Researcher: The target is gamma-glutamylcyclotransferase from a Thermoprotei archaeon, and the binder is an antibody Fv.

The target sequence is: MMELLFVYGSLKRGCSGHRVLLEARAKFICNARTTEKFDVEVLGGYPAAVPSSCGVQLEGELYEVEDLSIVDYYEDVPELYERVMVEVVCRDGRRFRAWMYVAKRT

The starting Fv is: VH: EVQLVESGGGVVQPGGSLRLSCVASGFTSNDLGTNWVRQAPGKGLEWVAFVKVFRNRKYYAESVRGRFTISRDDSKNTVFLQMDSLRPEDTAIYYCAKPIYSRVNSRNVFFIDHWGQGTLVTVSS VL: QSALTQPASVSGSPGQSITISCTGTTSGDIGSKSISWYQQHPGKAPKAIIFDNSERPSGISNRFSGSKFGNTASLTISGLQAEDEADYYCAALGPRKRTLFGGGTKVTVL

Predicted structure:
């Protein structure tokens, strides 16, 4: 079953973690933005989104992924990050419900 | 072709320290990280620590937390286990071991595939 | 105490089949987990012989087979040979990247 994944940090093209999406055989769909707002905090030296009404809509990339287990492994789900379902809007106006990794609050 | 070689074992008194090394060769890609697994004489396998390549995150068994430190040197394809405050129960053969993932029916499965031959650590008075 | 329980020993005669069980304890449910099996001869490193409950790595004889039903995984060695005398461990990937090992089973060929 194919899943949609929105990435906003190191997993983006040209960033240090993008190889994880290549290993997951992710297919690029569009450049996108979240409709919901987030702050970005540093978690272990890496950016992590936190829901925040005072934050911003995040710019990033939308991918189709057959199996998220590789990405979950690399993101340390559920100990460090969790996946949440968010709405994103492609630059072409299409709307999708997609997974996004957010910091797990303790 | 794929080889893991441990070194740094020896005899040490309780309270002492040792640093183990694991040198990897023959790997081409998809390095997930490196485990240390130990085996006390006549006993079973016990997971000790893991360092993940992505983000260099480190994980420890509770029995060694605060005493052992795992680290990586990417430039030398080497993983270290610094063992401090050693106890007699730490006596064991220490293996480094690497996981892989394999695709099975549209899902990925993670398991340890490669093991070194081990290095002996003896902690005795 | 191990999260995975194995019998301490199993024995058989040459040519027979034996089965080694691996059962999750209250601290380790394996019903949804991928189980691997390792063979270890004396003085040697462990070697993976089964992964994902029943898959064999390249080079592993089809005399080794694995299965899982509910909370119990099984390793079966058919056509038992003297070289099969070794220790066998089941394992699973647990939380926080910890590998959970069974206590091990000594196989003796009579």
């Amino acid at each position: 079953m194919m899943e949609l994944l929105f990435v906003y940090g190191s997993l983006k093209r040209g960033c240090s973690g993008h190889r994880v999406l290549l290993e997951a055989r992710a297919k690029f769909i569009c450049n996108a933005r979240t409709t919901e707002k987030f702050d970005v905090e540093v978690l272990g030296g890496y950016p992590a989104a936190v829901p925040s009404s005072c934050g911003v809509q995040l710019e990033g990339e939308l991918y189709e992924v057959e199996d998220l287990s590789i990405v979950d492994y690399y993101e340390d789900v559920p100990e460090l990050y969790e996946r949440v379902m968010v709405e994103v809007v492609c630059r072409d106006g299409r709307r999708f419900r997609a997974w996004m990794y957010v910091a797990k609050r303790t | 072709e794929v080889q893991l070689v441990e070194s740094g074992g020896g005899v040490v008194q309780p309270g002492g320290s040792l640093r183990l090394s694991c040198v990897a060769s023959g790997f081409t890609s998809n390095d997930l990280g490196t485990n240390w697994v130990r085996q006390a004489p006549g006993k079973g396998l016990e997971w000790v620590a893991f360092v993940k390549v992505f983000r260099n995150r480190k994980y420890y068994a509770e029995s060694v937390r605060g005493r052992f430190t795992i680290s990586r040197d990417d430039s030398k394809n080497t993983v270290f286990l610094q063992m401090d405050s050693l106890r007699p129960e730490d006596t064991a053969i220490y293996y480094c071991a690497k996981p892989i993932y394999s695709r099975v029916n549209s899902r990925n499965v993670f398991f340890i595939d490669h093991w070194g031959q081990g290095t002996l650590v003896t902690v005795s008075s | 105490q191990s999260a995975l329980t194995q019998p301490a020993s199993v024995s058989g005669s040459p040519g027979q089949s034996i089965t080694i069980s691996c059962t999750g304890t209250t601290s380790g449910d394996i019903g949804s987990k991928s189980i691997s099996w390792y063979q270890q001869h004396p003085g040697k490193a462990p070697k993976a012989i089964i992964f994902d409950n029943s898959e064999r790595p390249s080079g592993i004889s089809n005399r080794f087979s694995g299965s899982k039903f509910g909370n119990t995984a099984s390793l079966t060695i058919s056509g038992l040979q003297a070289e099969d005398e070794a220790d066998y461990y089941c394992a699973a990937l647990g939380p926080r990247k910890r590998t959970l090992f069974g206590g091990g089973t000594k196989v003796t060929v009579l």

Where is the site?

Modeller: It spans helical target residues such as V20, E23, I70, Y73, Y74 and E75, strand residues Y46 and Y81, and acidic loop residues E66, D67, D76 and E79. Antibody residues always carry VH or VL here, and the rest belong to the target. Numbering is sequential along each chain, not by an antibody scheme. Nothing is measured in a lab: structures are computed, and each effect is judged by a prediction model's interface score. The best design so far serves as the template for the next.

Researcher: What comes of VH F50I in CDR-H2 together with VL K97A in CDR-L3?

Modeller: The modelled interface improves, and this design becomes the template. VL K97 lies against Y73, hydrogen bonds to its backbone and forms a salt bridge with D76, whereas alanine makes no lasting contact. VH position 50 only grazes Y73 with either side chain. Nearby, VH L32 gains a backbone hydrogen bond to Y73, and VH K52 settles against Y73, moving its hydrogen bond from the backbone of Y74 to that of Y73. VH F54 loses V20, and VH R55 loses S10. The rearrangement around Y73 may outweigh the losses, but neither substitution can be credited alone.

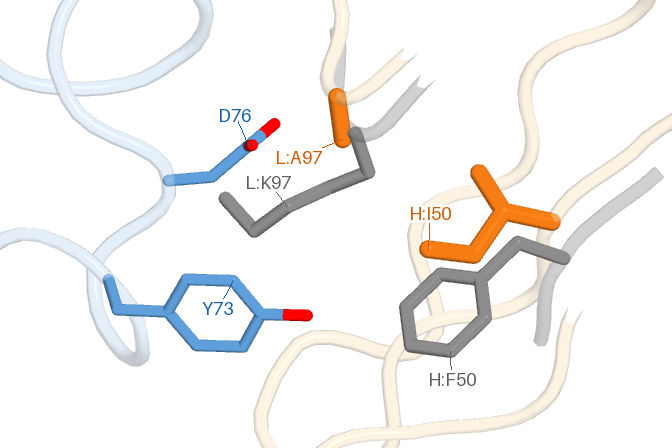
VL K97A and VH F50I, with old side chains in gray, new ones in orange, and target Y73 and D76 in blue. These views use one predicted model apiece and draw its polar contacts as dashes; the text counts only contacts that most of the models share.

Researcher: What about VH P99L in CDR-H3?

Modeller: It ranks far better and is carried forward. Proline hardly reaches Y73, while leucine packs against it. VH F54 also picks up V20 and Y73, and VH R55 gains a hydrogen bond to the Y74 backbone, although VH L32, VH F54 and VH N108 lose packing with Y74, G17 and I70 respectively. The longer hydrophobic side chain probably helps enclose the tyrosine ring, and removing proline may also let the loop adjust.

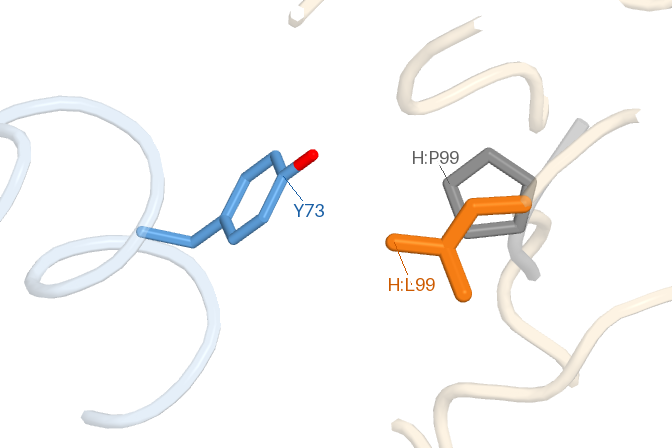
VH P99L beside target Y73.

Researcher: How does VH F54V in CDR-H2 fare with VH F110Y in CDR-H3?

Modeller: That design is a far poorer predicted binder, so the template stays. In the template, VH F54 rests on V20, Y73 and Y74, and VH F110 on S69, I70 and Y73. The variant cannot be placed reliably, leaving no new contacts to compare. Shrinking one hydrophobic side chain or adding a hydroxyl to the other could disturb the fit, but their effects cannot be separated.

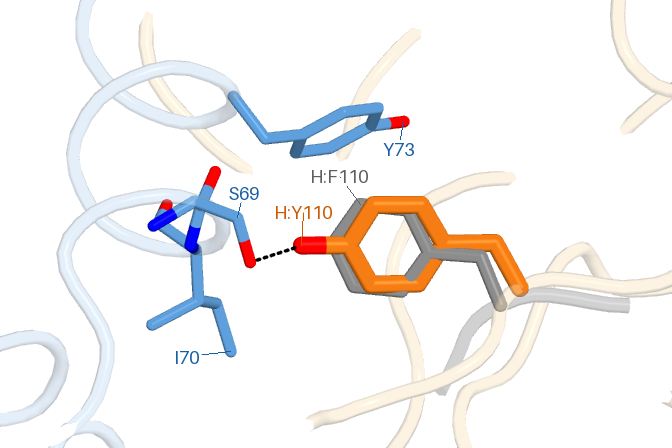
VH F110Y with target S69, I70 and Y73.

Researcher: And VL P57L in CDR-L2?

Modeller: It is predicted to be neutral and is not kept. Neither proline nor leucine makes a consistent contact with the target, which probably explains the indifference.

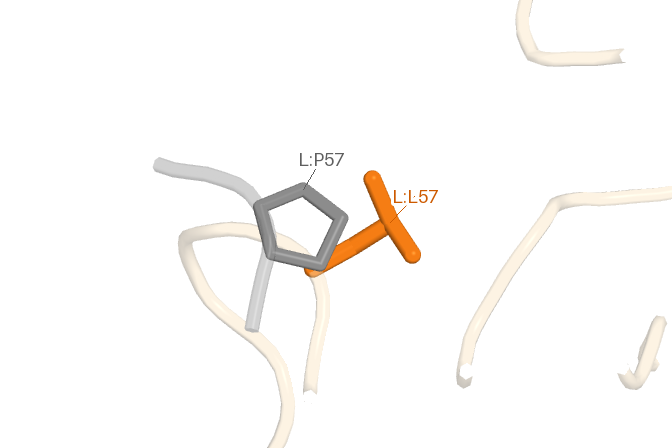
VL P57L, with no target residue near enough to draw.

Researcher: What does VH F54I do?

Modeller: The modelled interface deteriorates, and phenylalanine stays. Isoleucine keeps the contact with Y74 but gives up V20 and Y73. Hydrophobicity alone seems insufficient here: the broad ring appears to bridge helical residues that a shorter, branched side chain cannot span.

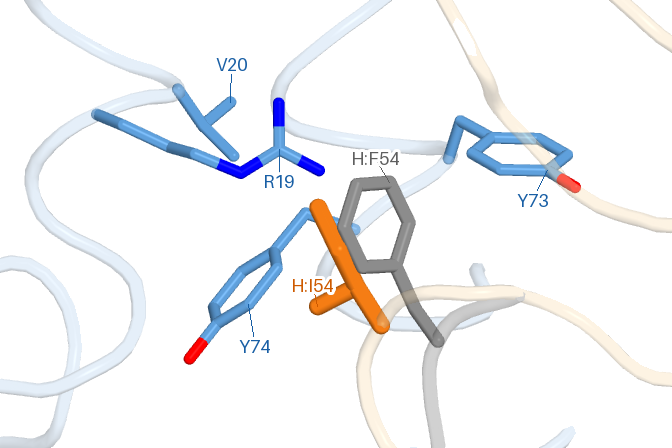
VH F54I among target R19, V20, Y73 and Y74.

Researcher: How about its CDR-H2 neighbour, with VH R55Y?

Modeller: This is inferior by the score and is dropped. Arginine lies against Y46, Y74 and Y81, hydrogen bonds to the Y74 backbone and forms a salt bridge with E75. Tyrosine contacts Y46, Y74 and L80 and hydrogen bonds to E75. Its neutral hydroxyl apparently cannot make up for the lost charge pair and backbone bond.

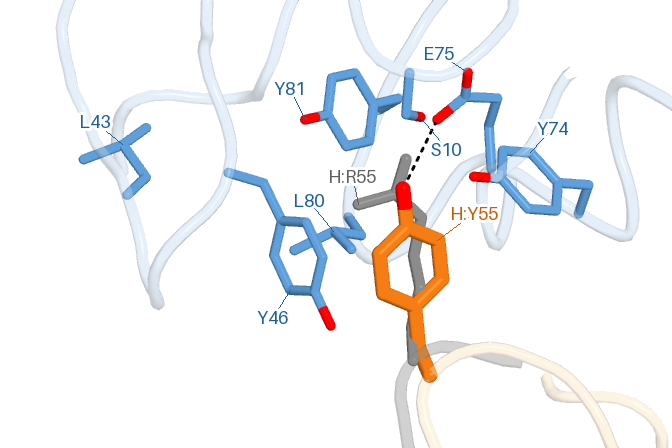
VH R55Y with target residues including Y46, Y74, E75, L80 and Y81.

Researcher: What happens with VL R96L in CDR-L3?

Modeller: It ranks worse, so arginine remains. Leucine still touches E79 but cannot form arginine's salt bridge with it, and VH R55 loses its hydrogen bond to the Y74 backbone. This suggests that the acidic loop rewards charge pairing beyond simple contact.

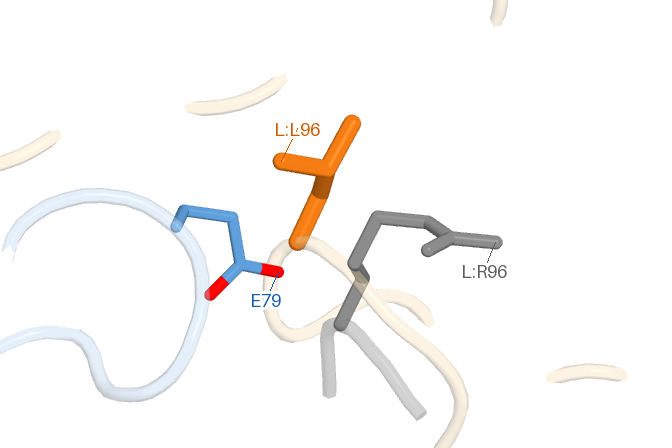
VL R96L next to target E79.

Researcher: And VH K52R in CDR-H2?

Modeller: The ranking is about the same, and the template keeps lysine. Both residues lean on Y73, hydrogen bond to its backbone and pair with D76. Arginine adds another hydrogen bond to Y73 and packing against D76, without evident benefit. Either long, positive side chain seems to do the job.

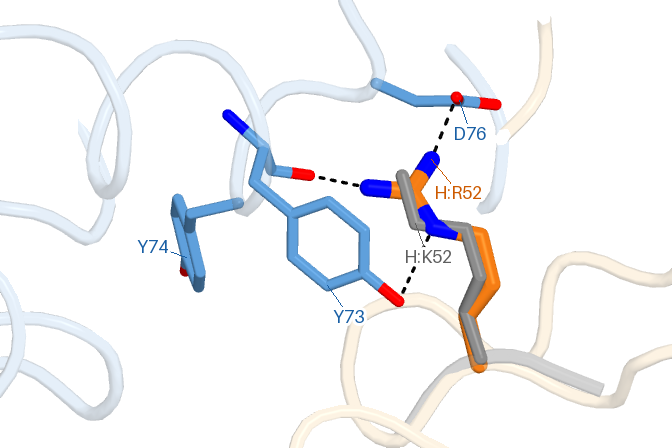
VH K52R with target Y73, Y74 and D76.

Researcher: What about VH G33K in CDR-H1 combined with VH S106R in CDR-H3?

Modeller: The pair is predicted to be strongly deleterious and is discarded. In the template, VH G33 just brushes Y73, as VH S106 does E66 and D67. The variant has no dependable pose, so contacts cannot explain the drop. Long charged side chains might crowd these positions, or losing glycine might strain its loop, but neither substitution can be singled out.

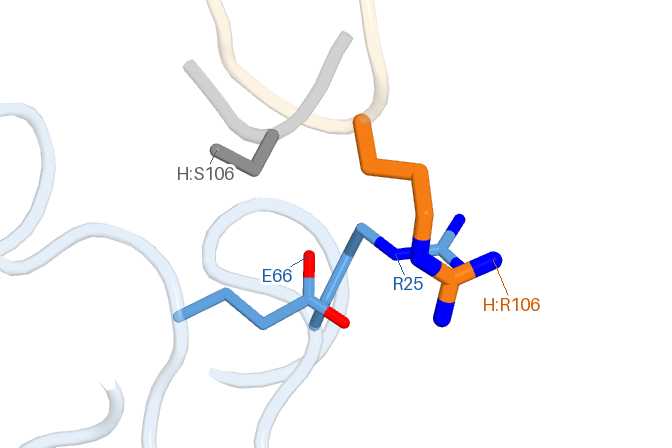
VH S106R, overlaid on the template's pose, with target R25 and E66.

Researcher: How does VH N108G in CDR-H3 compare?

Modeller: It comes out roughly level and is not adopted. The hydrogen bond to D67 uses this residue's backbone, so glycine preserves it, while VH F54 gains contact with R19. The asparagine side chain seems to contribute little in this template.

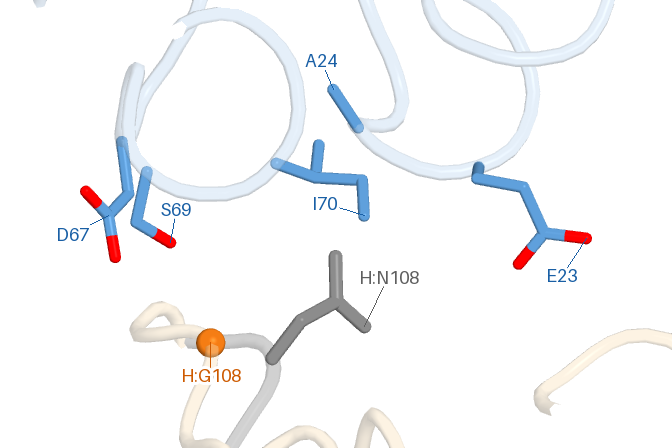
VH N108G near target E23, A24, D67, S69 and I70.

Researcher: What is the effect of VH L32Y in CDR-H1 with VL R96K?

Modeller: The design ranks far worse, and neither is retained. Tyrosine keeps leucine's packing and backbone hydrogen bond with Y73, reaches E23 and I70, and hydrogen bonds to E23. Further contacts appear with R19 and the E23 backbone. However, VH F54 loses Y73, and lysine at VL position 96 touches E79 without the salt bridge. Those losses may matter more than the gains, though the responsible substitution is unclear. Added contacts do not guarantee a better design.

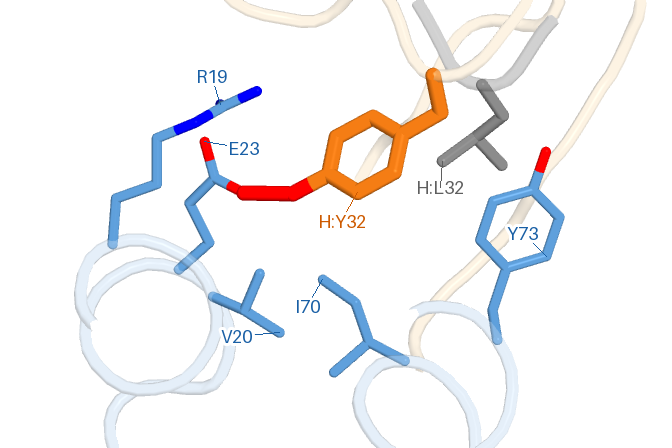
VH L32Y with target R19, V20, E23, I70 and Y73.

Researcher: What about VH N108L?

Modeller: It gives a better predicted binder and becomes the template. Leucine retains the backbone hydrogen bond to D67 and adds packing against E23 and I70, while VH R103 loses its salt bridge with E66. Since glycine and asparagine rank alike, the gain plausibly comes from covering nonpolar surface that neither covers well.

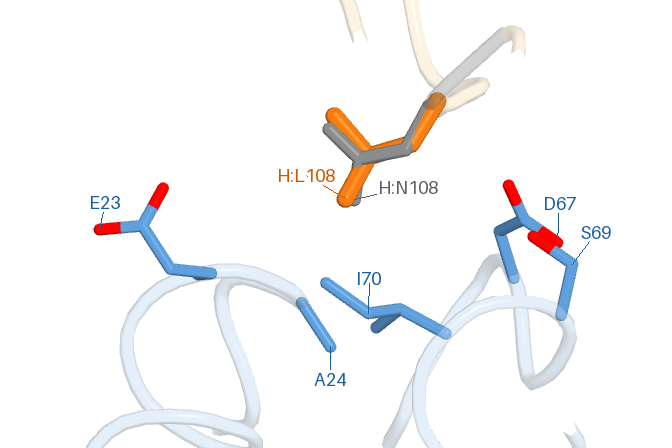
VH N108L near target E23, A24, D67, S69 and I70.

Researcher: How does VH R55T fare?

Modeller: The modelled interface deteriorates sharply, so arginine stays. In this template it packs with Y46, Y74, E75 and Y81, pairs with the charge of E75, and hydrogen bonds to Y81 and the Y74 backbone. Threonine manages only to rest on Y74. Together with the milder decline for tyrosine, this suggests that both reach and charge matter.

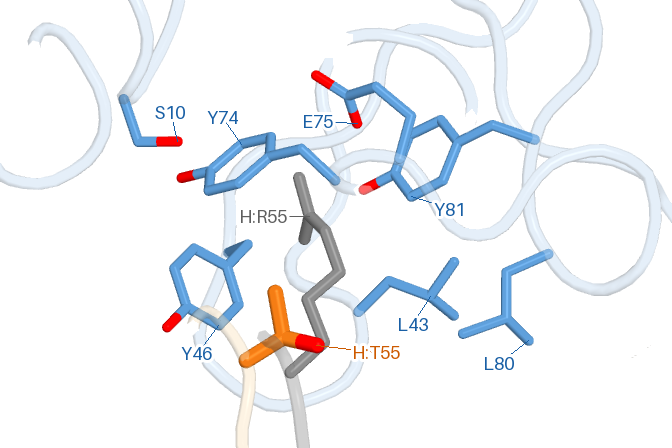
VH R55T with target residues including Y46, Y74, E75 and Y81.

Researcher: And VH F110N?

Modeller: It is predicted to be deleterious and is left out. Phenylalanine covers S69, I70 and Y73, whereas asparagine makes only a glancing contact with Y73. A small polar amide is probably a poor match for this largely hydrophobic helix face.

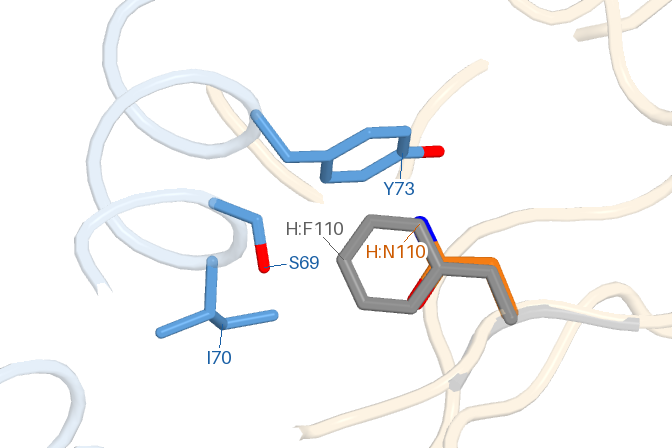
VH F110N beside target S69, I70 and Y73.

Researcher: What does VH R103Y in CDR-H3 change?

Modeller: It is about equal by the score, and the template stands. Both residues hydrogen bond to the E23 backbone and lie against R25. Tyrosine removes the positive charge close to R25, VH L32 gains I70, and VH S106 hydrogen bonds to E66, but VH L108 loses E23. These shifts may offset one another, or the repulsion may simply be minor.

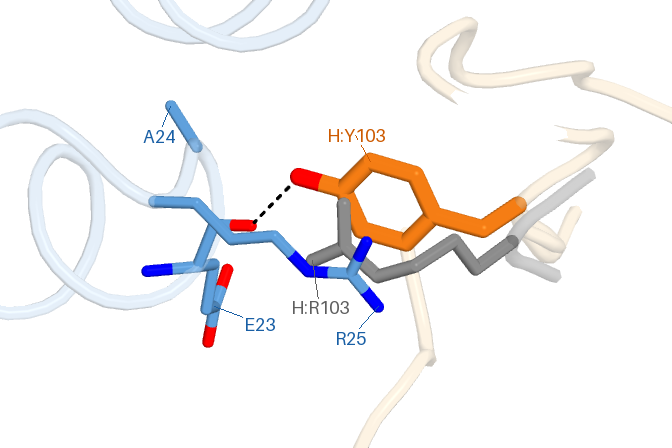
VH R103Y with target E23, A24 and R25.

Researcher: What about VH N105Y in the same loop?

Modeller: The prediction is essentially unchanged, so asparagine stays. Either side chain merely skims R25, and the larger ring appears to find nothing further to engage.

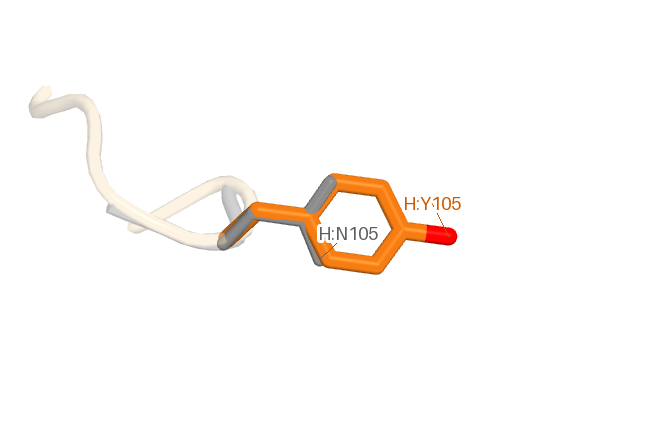
VH N105Y, with no target residue close enough to show.

Researcher: Which design is best overall?

Modeller: The one carrying VH F50I, VH P99L, VH N108L and VL K97A. It ranks far better than the start, and its interface is predicted with confidence.

Its sequence is: VH: EVQLVESGGGVVQPGGSLRLSCVASGFTSNDLGTNWVRQAPGKGLEWVAIVKVFRNRKYYAESVRGRFTISRDDSKNTVFLQMDSLRPEDTAIYYCAKLIYSRVNSRLVFFIDHWGQGTLVTVSS VL: QSALTQPASVSGSPGQSITISCTGTTSGDIGSKSISWYQQHPGKAPKAIIFDNSERPSGISNRFSGSKFGNTASLTISGLQAEDEADYYCAALGPRARTLFGGGTKVTVL

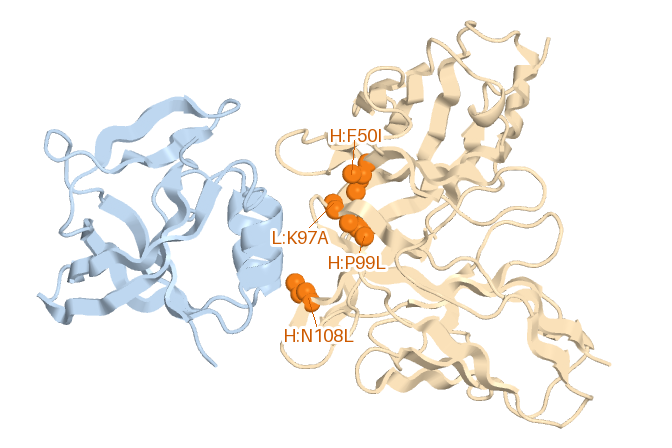
The whole final complex, with the target in pale blue, the binder in pale orange and side chains that differ from the start as orange spheres.

Researcher: So what does this target want from a binder?

Modeller: The predictions favor hydrophobic packing around target I70, Y73 and Y74, bordered by positive side chains facing E75, D76 and E79. For the packing, they prefer leucine at VH 99 and VH 108 and phenylalanine at VH 54 and VH 110. For the acidic edge, they prefer arginine at VH 55 and VL 96, and accept lysine or arginine at VH 52. VH I50 and VL A97 are supported only as a pair. VH L32 on Y73, VH R57 and VH Y59 on D76, and VH Y101 on E23 also belong to the modelled interface, though no design isolates their contributions.

The predictions argue against trading those two phenylalanines for smaller side chains or giving up the salt bridges to E75 and E79. They also disfavor VH G33K with VH S106R, and VH L32Y with VL R96K. Substitutions with little or no target contact, at VH 105 and VL 57, bring no predicted gain.